# Minibinder design against a Burkholderiales Mrr-like domain protein

This site mixes greasy and polar chemistry: aromatic rings and a proline lie among threonines and charges of both signs, spread over helices and loops. A binder has to cover the rings without burying polar groups that then lack a partner. The target is a Burkholderiales protein annotated as containing a restriction system Mrr-like N-terminal domain, and the sequence may represent just one domain of it. All structures and binding effects here are model predictions, and none is an experimental finding.

Target sequence: MKTNYSTIDHAICAAIYSGADNFTRLTTQRSVMDLADSIAGQENTQPRKGYAPVFGWRILDRRLQALRKAGRIIYKGGRWQITTTPSCDDVGGEKP

Starting binder, 64 residues: PSREEELLQIDRELRELIEMAFEAGFPDEEVRRMMDEVQDYMERGELEQMRRIMRNFRERILAR

Predicted starting complex, target first:
């Protein structure tokens, strides 16, 4: 079974575009946090050896870092920003 | 109290603290630092330290 992050990643980018461009603002966005909580719940019902339970905001943080590493967002001046070059084809690790 | 119930309570309180901090005008970096400390203790299973960090942060919000 493979977790599909495409939906939460899209929600995160949409939230940043709409103005929720720091961590605190993102954690108040239900469109993001409902998805993050669902993913966290899935991970918490399948404990991996050596891993502690996670909160939804930890999932959010993981996706922010993944999106940054993929070049989809950057952290600048205390704010997350969508890169000017759309890179949706980098999301999920699939290469079209 | 089950471990799951304790973590759910902590998660609810964290979200409340984040909203209170946002309304109080705390810089995002300060909120993030608190959450990073809580996450670090959670990964080590130190629930009392998590609650201590959260309690200290709540007092800072209320004093503002």
């Amino acid at each position: 079974m493979k977790t599909n992050y495409s939906t939460i990643d899209h929600a995160i980018c949409a939230a940043i575009y709409s103005g929720a461009d720091n961590f605190t603002r993102l954690t108040t966005q239900r469109s993001v946090m409902d998805l993050a909580d669902s993913i966290a719940g899935q991970e918490n019902t399948q404990p991996r050896k050596g891993y502690a339970p996670v909160f939804g905001w930890r999932i959010l943080d993981r996706r922010l870092q993944a999106l940054r590493k993929a070049g989809r967002i950057i952290y600048k001046g205390g704010r997350w920003q969508i890169t000017t070059t759309p890179s949706c084809d980098d999301v999920g690790g699939e290469k079209p | 109290p089950s471990r799951e119930e304790e973590l759910l309570q902590i998660d609810r309180e964290l979200r409340e603290l984040i909203e209170m901090a946002f309304e109080a005008g705390f810089p995002d970096e300060e909120v993030r630092r608190m959450m990073d400390e809580v996450q670090d203790y959670m990964e080590r299973g130190e629930l009392e330290q998590m609650r201590r960090i959260m309690r200290n942060f709540r007092e800072r919000i209320l004093a503002r």

The binder has three helices and meets the target mainly through the first two. Each candidate is built on the current lead, initially the starting binder, and compared with it. Edits always refer to the binder.

## The Pro53 loop and the Asn22–Thr24 patch

The first candidate is E4A+I18L+M42L. Binder Glu4 has no steady contact, Ile18 rests on target Thr24 and Thr27, and Met42 lies against target Pro53 and Phe55. The variant is annotated as affinity-preserving in the prediction, so the lead stays. Leu42 spreads along target Ala52 to Phe55, while Leu18 keeps only Thr27 and binder Phe22 loses Thr24. Gains and losses may cancel.

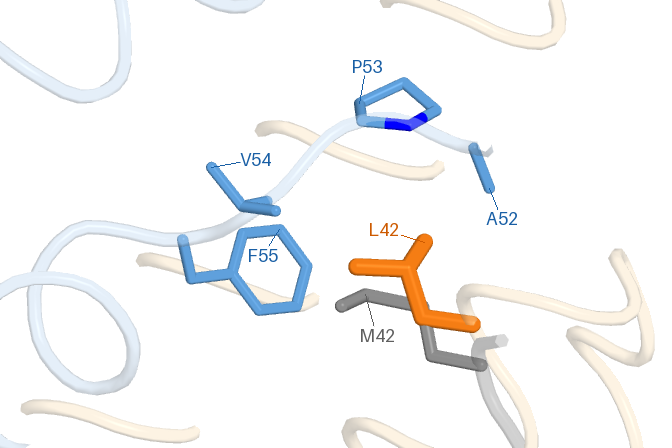
M42L beside target Ala52, Pro53, Val54 and Phe55, with the old side chain gray, the new one orange and target residues blue. Dashes in these pictures mark polar contacts in a single prediction; only those that persist from model to model count as bonds in the text.

R12K+I18L+D28E pairs the Ile18 edit with changes at Arg12, which has no stable partner, and Asp28. That aspartate sits against target Asn22 and Phe23 and hydrogen-bonds to Thr24 and to the backbone of Phe23 and Thr24. When it comes to this candidate, predicted binding gets worse. The model cannot place it reliably. Glutamate is one methylene longer and may overshoot the backbone groups that aspartate reaches in this pose.

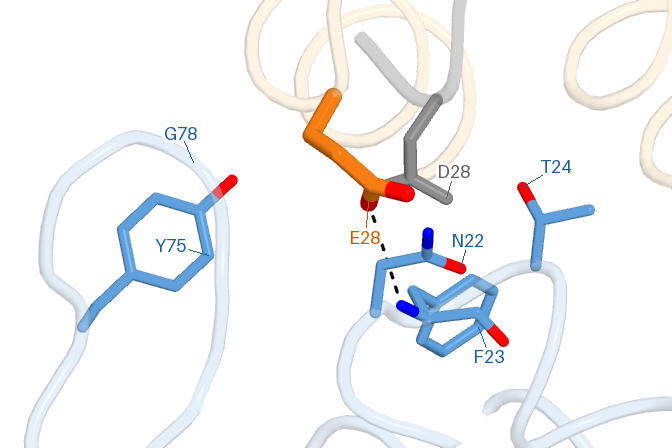
D28E near target Asn22, Phe23 and Thr24.

E4A+D28E+M42L again replaces the hydrogen-bonded Asp28, along with the free Glu4 and Met42 on the Pro53 loop. For this variant, the interface is predicted to bind worse, and its placement is uncertain. The other two edits were tolerated in the first candidate, which casts suspicion on Glu28 in these surroundings.

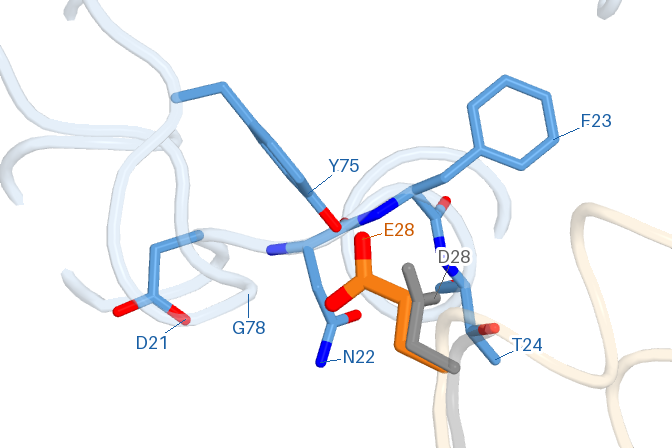
D28E near target Asn22, Phe23 and Thr24, with the variant laid onto the earlier design's pose.

R15Q+D28L+E43R replaces Asp28, the Arg15 that forms a salt bridge with target Asp37, and Glu43, which grazes target Ala52. Under these edits, predicted affinity goes down. No dependable pose emerges. Leucine's side chain cannot hydrogen-bond and glutamine is uncharged, so the loss of either polar anchor could be responsible.

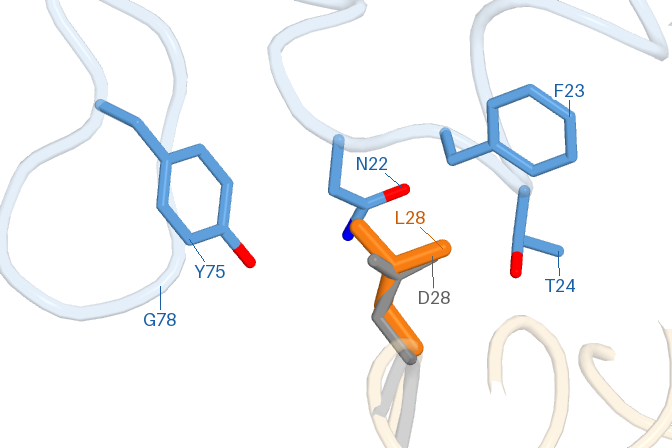
D28L near target Asn22, Phe23 and Thr24, with the variant laid onto the earlier design's pose.

## Phe23, Asp37 and their surroundings

In R32Q+M35R+R64Q, binder Arg32 starts out against target Phe23 and paired with Asp61, Met35 touches Phe23 and Trp57, and Arg64 is unengaged. The model flags an affinity loss, and the lead is unchanged. With no trustworthy pose, the cause is open, but the edits remove a salt bridge and put a charge where methionine met aromatic rings.

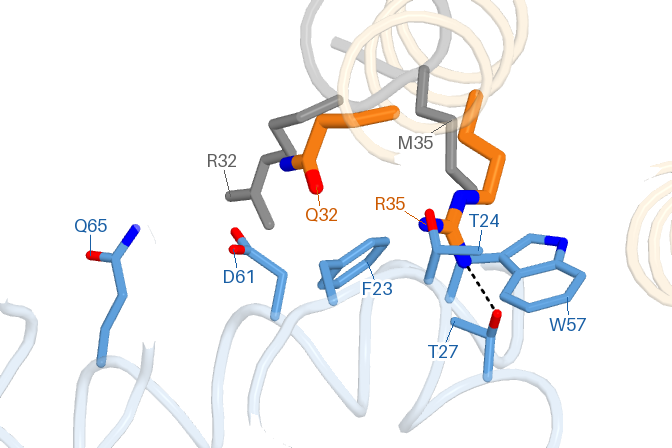
M35R and R32Q near target Phe23, Thr24, Trp57 and Asp61.

R15K+E19K+E43A alters the bridge to target Asp37 and two glutamates that only brush the target, Glu19 at Thr28 and Glu43 at Ala52. The variant is annotated as leaving predicted affinity about level, and is not adopted. Lys15 keeps the bridge, suggesting that either positive side chain can serve. Lys19 has no steady contact and Ala43 still skims Ala52. Binder Ile18 loses Thr24 and Gln39 loses Arg58, at no evident net cost.

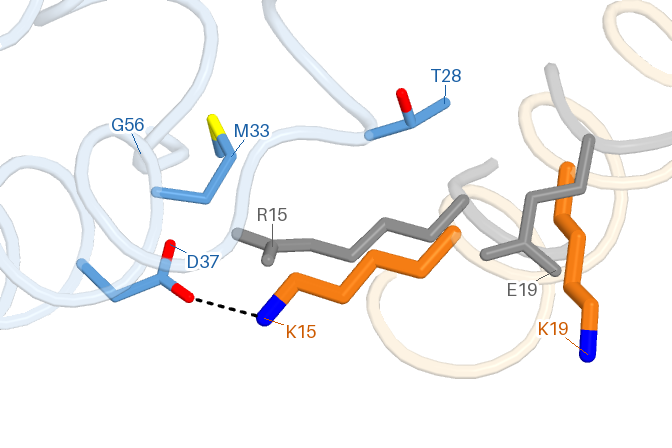
R15K and E19K near target Thr28, Met33 and Asp37.

I18L+M35L puts leucine in place of Ile18, on target Thr24 and Thr27, and Met35, on Phe23 and Trp57. Here, modelled binding stays about where it was, and so does the lead. Both swaps conserve hydrophobic character, but the pose is too uncertain for contacts to explain the result.

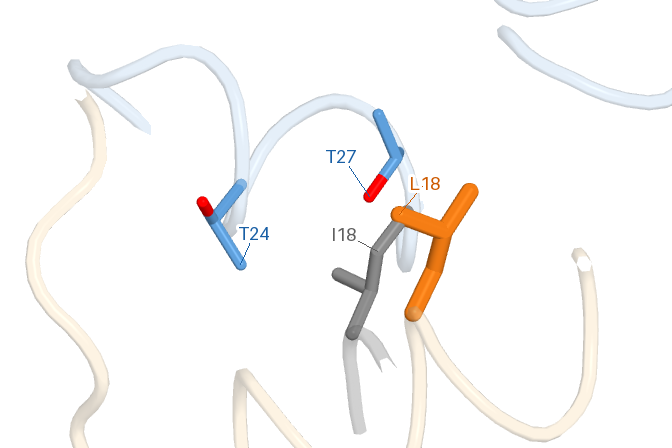
I18L beside target Thr24 and Thr27.

F22L+D28E+M35R changes Phe22, which lies on target Thr24 and Arg25, together with the backbone-bonded Asp28 and the ring-facing Met35. For this variant, the interface is predicted to bind far better, and it becomes the current lead.

The binder shifts on the target. Glu28 now hydrogen-bonds to target Asn22 and forms a salt bridge with Arg25, which Leu22 only grazes. Arg35 lies along Phe23 and Thr24 and hydrogen-bonds to Thr24. Binder Glu4, Leu8 and Arg15 gain target Pro53, Phe55 and Met33 respectively, while Leu7 loses Pro53, Leu14 loses Trp57 and Ile18 loses Thr24. D28E and M35R each appeared in weaker candidates, so the benefit probably depends on the combination: arginine may take over at Thr24 while glutamate reaches for Arg25. No single edit can be credited.

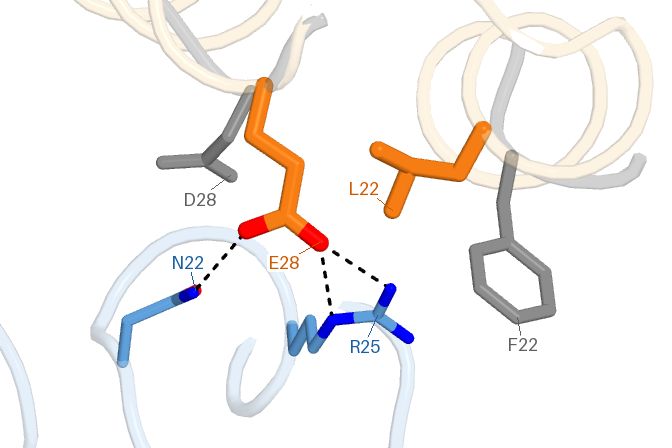
D28E and F22L near target Asn22 and Arg25, with the old binder laid onto the new pose.

## Phe55, Trp57 and Arg58

In the shifted pose, binder Leu7 touches target Phe55, Gln39 touches Trp57, and Glu43 rests on Trp57 while pairing with Arg58. L7K+Q39E+E43I replaces all three. Under these edits, predicted affinity goes down sharply, and no clear pose is found. New charges beside aromatic rings and the removal of a salt bridge are both plausible causes.

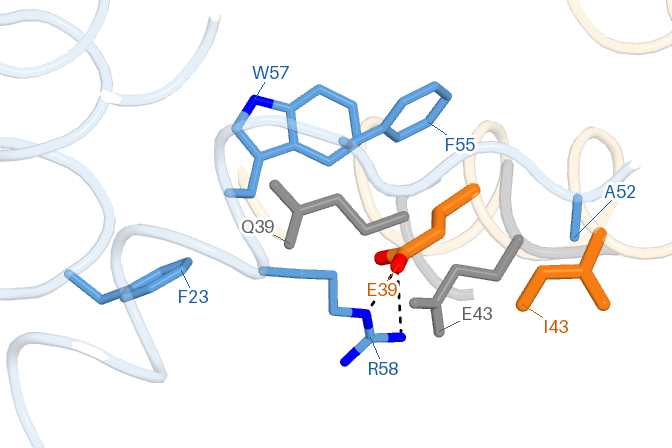
E43I and Q39E near target Phe55, Trp57 and Arg58.

L7M+E43N revisits the Phe55 contact and the Trp57–Arg58 contact with milder substitutions. The model flags a large affinity loss. Met7 reaches target Ala52 and Pro53 as well as Phe55, but the short, neutral Asn43 only grazes Trp57 and has no bridge to Arg58. That lost pairing is the likelier cause. Position 43 tolerated alanine in the starting pose, where it had no such role.

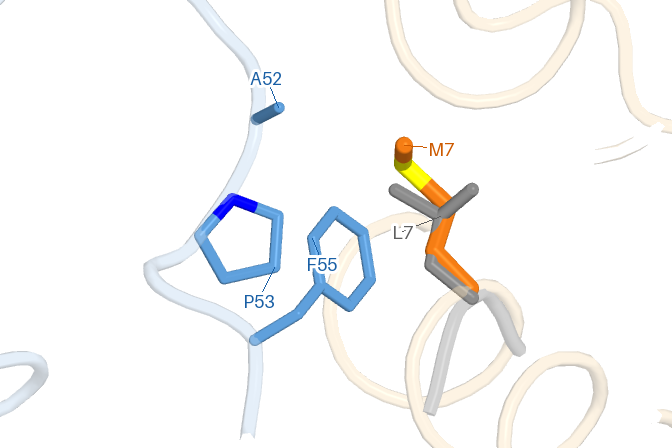
L7M beside target Ala52, Pro53 and Phe55.

## The threonines and the edges of the interface

E4A+I18L edits Glu4, now against target Pro53, and Ile18, now against Thr28. The variant is annotated as affinity-enhancing in the prediction and becomes the current lead. Ala4 keeps Pro53 and Leu18 moves to Thr24, while binder Leu7 regains Pro53 and Glu19 settles on Thr28. A small nonpolar residue may suit the proline ring better than a carboxylate, and leucine's branching may fit the shifted pose. Both edits were in the neutral first candidate, so their value seems to depend on context.

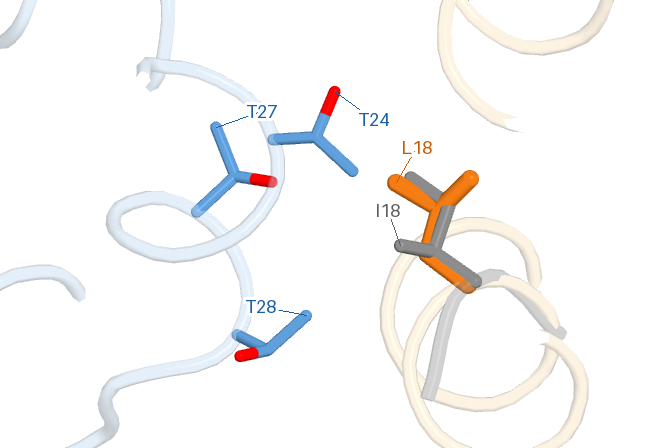
I18L among target Thr24, Thr27 and Thr28.

E13D+A24Q+R32A changes binder Glu13 and Ala24, both without steady contacts, and Arg32, which now just skims target Thr24. For these edits, predicted binding stays about where it was, and the lead is kept. Asp13 and Gln24 remain unengaged and Ala32 still skims Thr24. Arg32 has no bridge to Asp61 in this lead, which probably makes it dispensable.

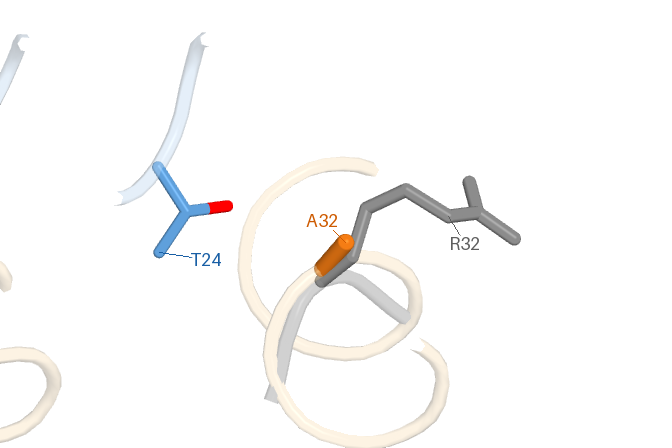
R32A beside target Thr24.

E6R+E19A+M42L replaces the unengaged Glu6, Glu19 on target Thr28, and Met42, which now spans Phe55 and Trp57. For this variant, the interface is predicted to bind worse. Ala19 keeps Thr28 and Arg6 finds no partner, but Leu42 touches only Phe55. Leucine was tolerated in the starting pose and may lack the reach for both rings in this one.

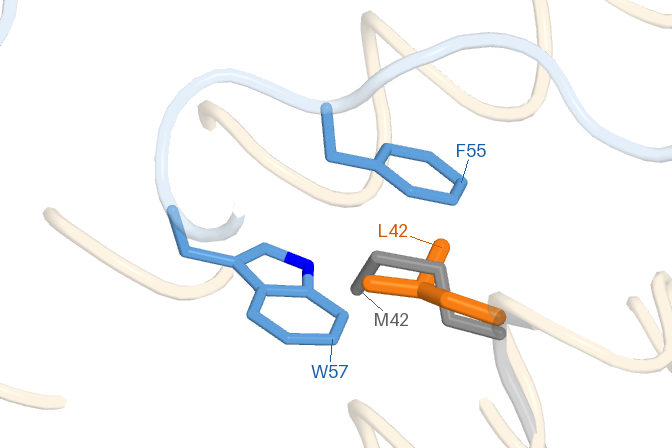
M42L beside target Phe55 and Trp57.

## Along the aromatic face from Tyr51 to Trp57

L8Y+Q39W puts large rings in place of Leu8, on target Pro53 and Phe55, and Gln39, on Trp57. Under these edits, predicted affinity goes down steeply. The model settles on no reliable pose. Crowding is a reasonable guess, since both original side chains already reach the target.

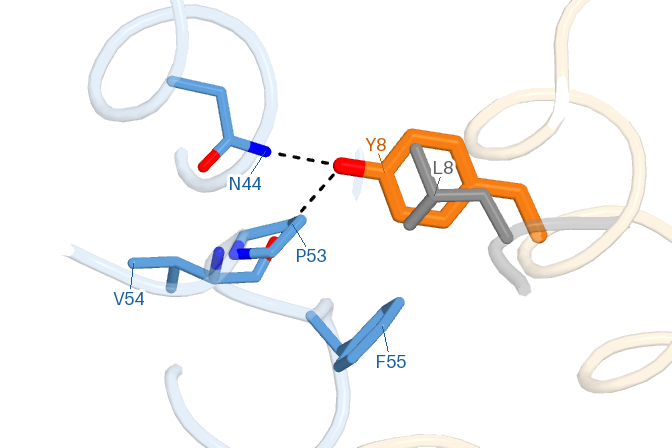
L8Y near target Pro53, Val54 and Phe55.

E19H+V31A+E43K changes Glu19 on target Thr28, Val31 at the fringe of Thr24, and Glu43 at Trp57 and Arg58. The model flags a large affinity loss. His19 keeps Thr28, but Ala31 and Lys43 have no steady contact, and binder Arg35 no longer rests against Thr24. Lysine cannot pair with Arg58 and may be repelled, in keeping with the other losses involving position 43 in this pose.

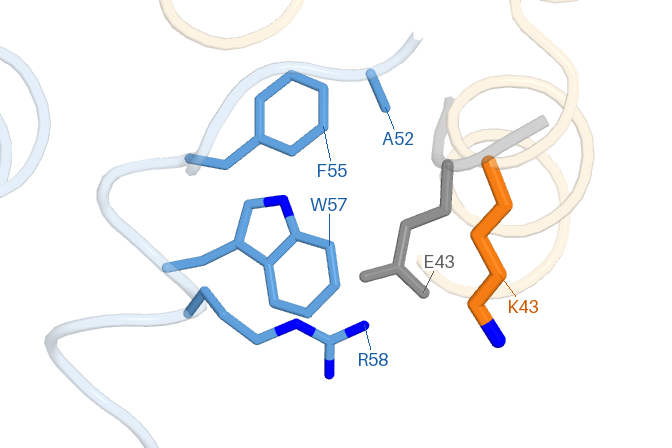
E43K near target Phe55, Trp57 and Arg58.

R3W+L7I+E28D edits both ends of the interface. Binder Arg3 lies against target Tyr51 and hydrogen-bonds to it, Leu7 covers Pro53 and Phe55, and Glu28 holds Asn22 and Arg25. The variant is annotated as strongly affinity-lowering in the prediction, with no dependable pose. Aspartate may be too short for the shifted arrangement, though the bulky Trp3 or β-branched Ile7 could equally contribute.

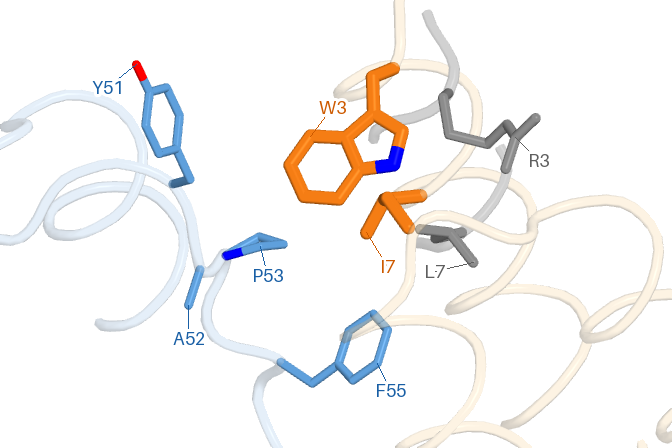
L7I and R3W near target Tyr51, Ala52, Pro53 and Phe55.

## Thr28, Trp57 and the Phe23–Thr24 patch

E19A+L62E trims Glu19, on target Thr28, and adds a charge at Leu62, a third-helix residue with no steady contact. With this pair, modelled binding stays about where it was, so the lead stands. Ala19 still meets Thr28 and Glu62 is unengaged. The carboxylate at 19 appears unnecessary, which points to E6R or M42L in the earlier E6R+E19A+M42L loss.

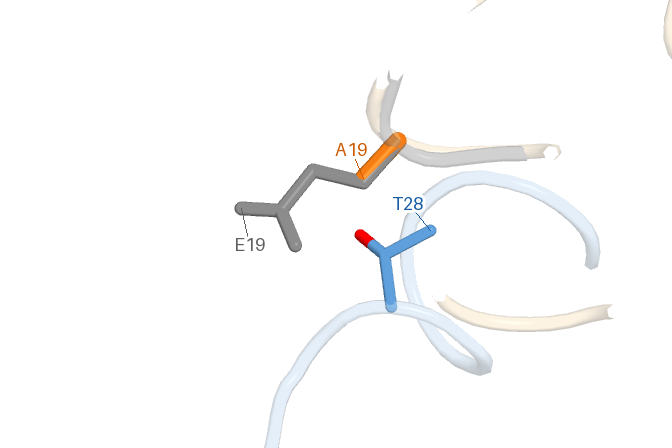
E19A beside target Thr28.

E37R+M42L reverses the charge of binder Glu37, which has no steady partner, and replaces Met42 across target Phe55 and Trp57. For this variant, the interface is predicted to bind far worse. Arg37 makes no steady contact, and Leu42 again loses Trp57. The repeat implicates M42L, although contacts do not explain the larger drop, and both candidates also swap a glutamate for arginine.

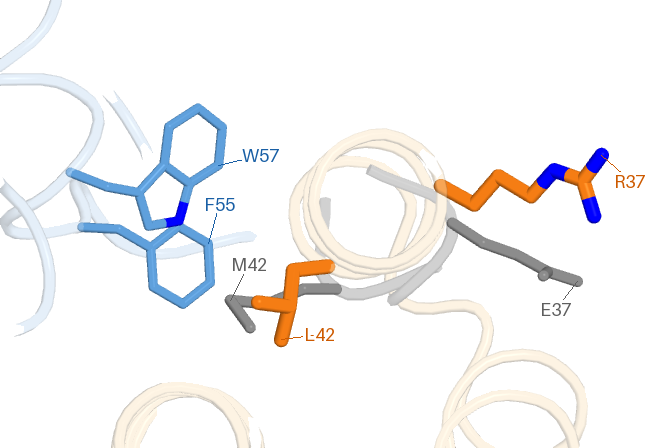
M42L and E37R, with target Phe55 and Trp57.

D11E+R35M lengthens Asp11, which touches target Phe55 near the like-charged Asp37, and restores methionine in place of Arg35 at Phe23 and Thr24. Under these edits, predicted affinity goes down sharply. The pose shifts, and Met35 lies on Trp57 without the Thr24 hydrogen bond. Glu11 stays on Phe55 and near Asp37. Binder Ala4 and Leu8 lose Pro53, Leu7 loses Phe55, and Arg15 approaches the like-charged target Arg30. New contacts from Leu14 to Phe55 and Glu28 to Asn22 apparently do not compensate. Arg35 probably helps hold the lead's pose, though D11E may share the blame.

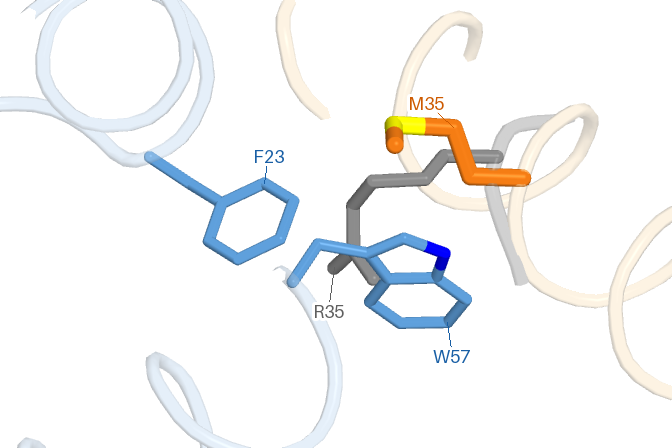
R35M near target Phe23 and Trp57, with the old binder laid onto the new pose.

## What the target wants from a binder

The best design carries E4A+I18L+F22L+D28E+M35R. It is predicted to bind far better than the starting binder, with a confidently modelled interface.

Final sequence: PSRAEELLQIDRELRELLEMALEAGFPEEEVRRMRDEVQDYMERGELEQMRRIMRNFRERILAR

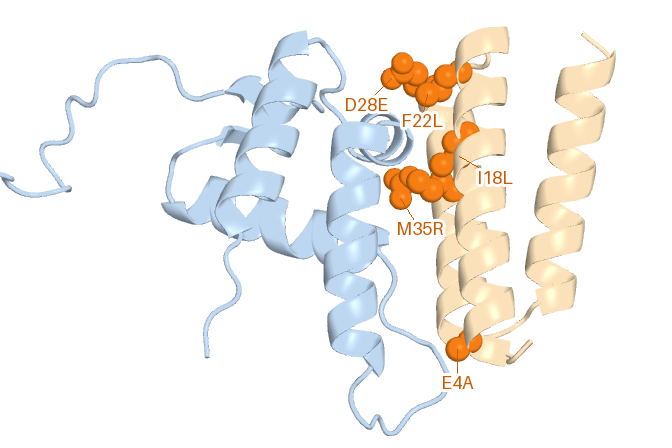
The whole final complex, with the target pale blue, the binder pale orange and side chains that differ from the start as orange spheres.

The predictions favor nonpolar cover for the target's Pro53–Phe55–Trp57 face: a small Ala4 on Pro53, Leu7 and Leu8 on Pro53 and Phe55, and a long, flexible Met42 across Phe55 and Trp57, with Gln39 alongside. Leu18 adds nonpolar contact at target Thr24.

Around that face, they favor long polar side chains with matched partners. Binder Glu28 reaches target Asn22 and Arg25, Arg35 bonds to Thr24, and Glu43 pairs with Arg58. Arg15 supplies a positive charge for Asp37, and Arg3 bonds to Tyr51. Glu28 and Arg35 are best kept together, with the Leu22 that accompanied them. Binder positions 13, 19, 24, 32 and 62 appear tolerant.

In this pose, the predictions argue against removing the acid at 43, leucine at 42, large aromatics at 8 and 39, replacing Leu7, and reverting 28 or 35. Each was tested only alongside other edits, and a preference seen in one pose may not hold once the binder shifts.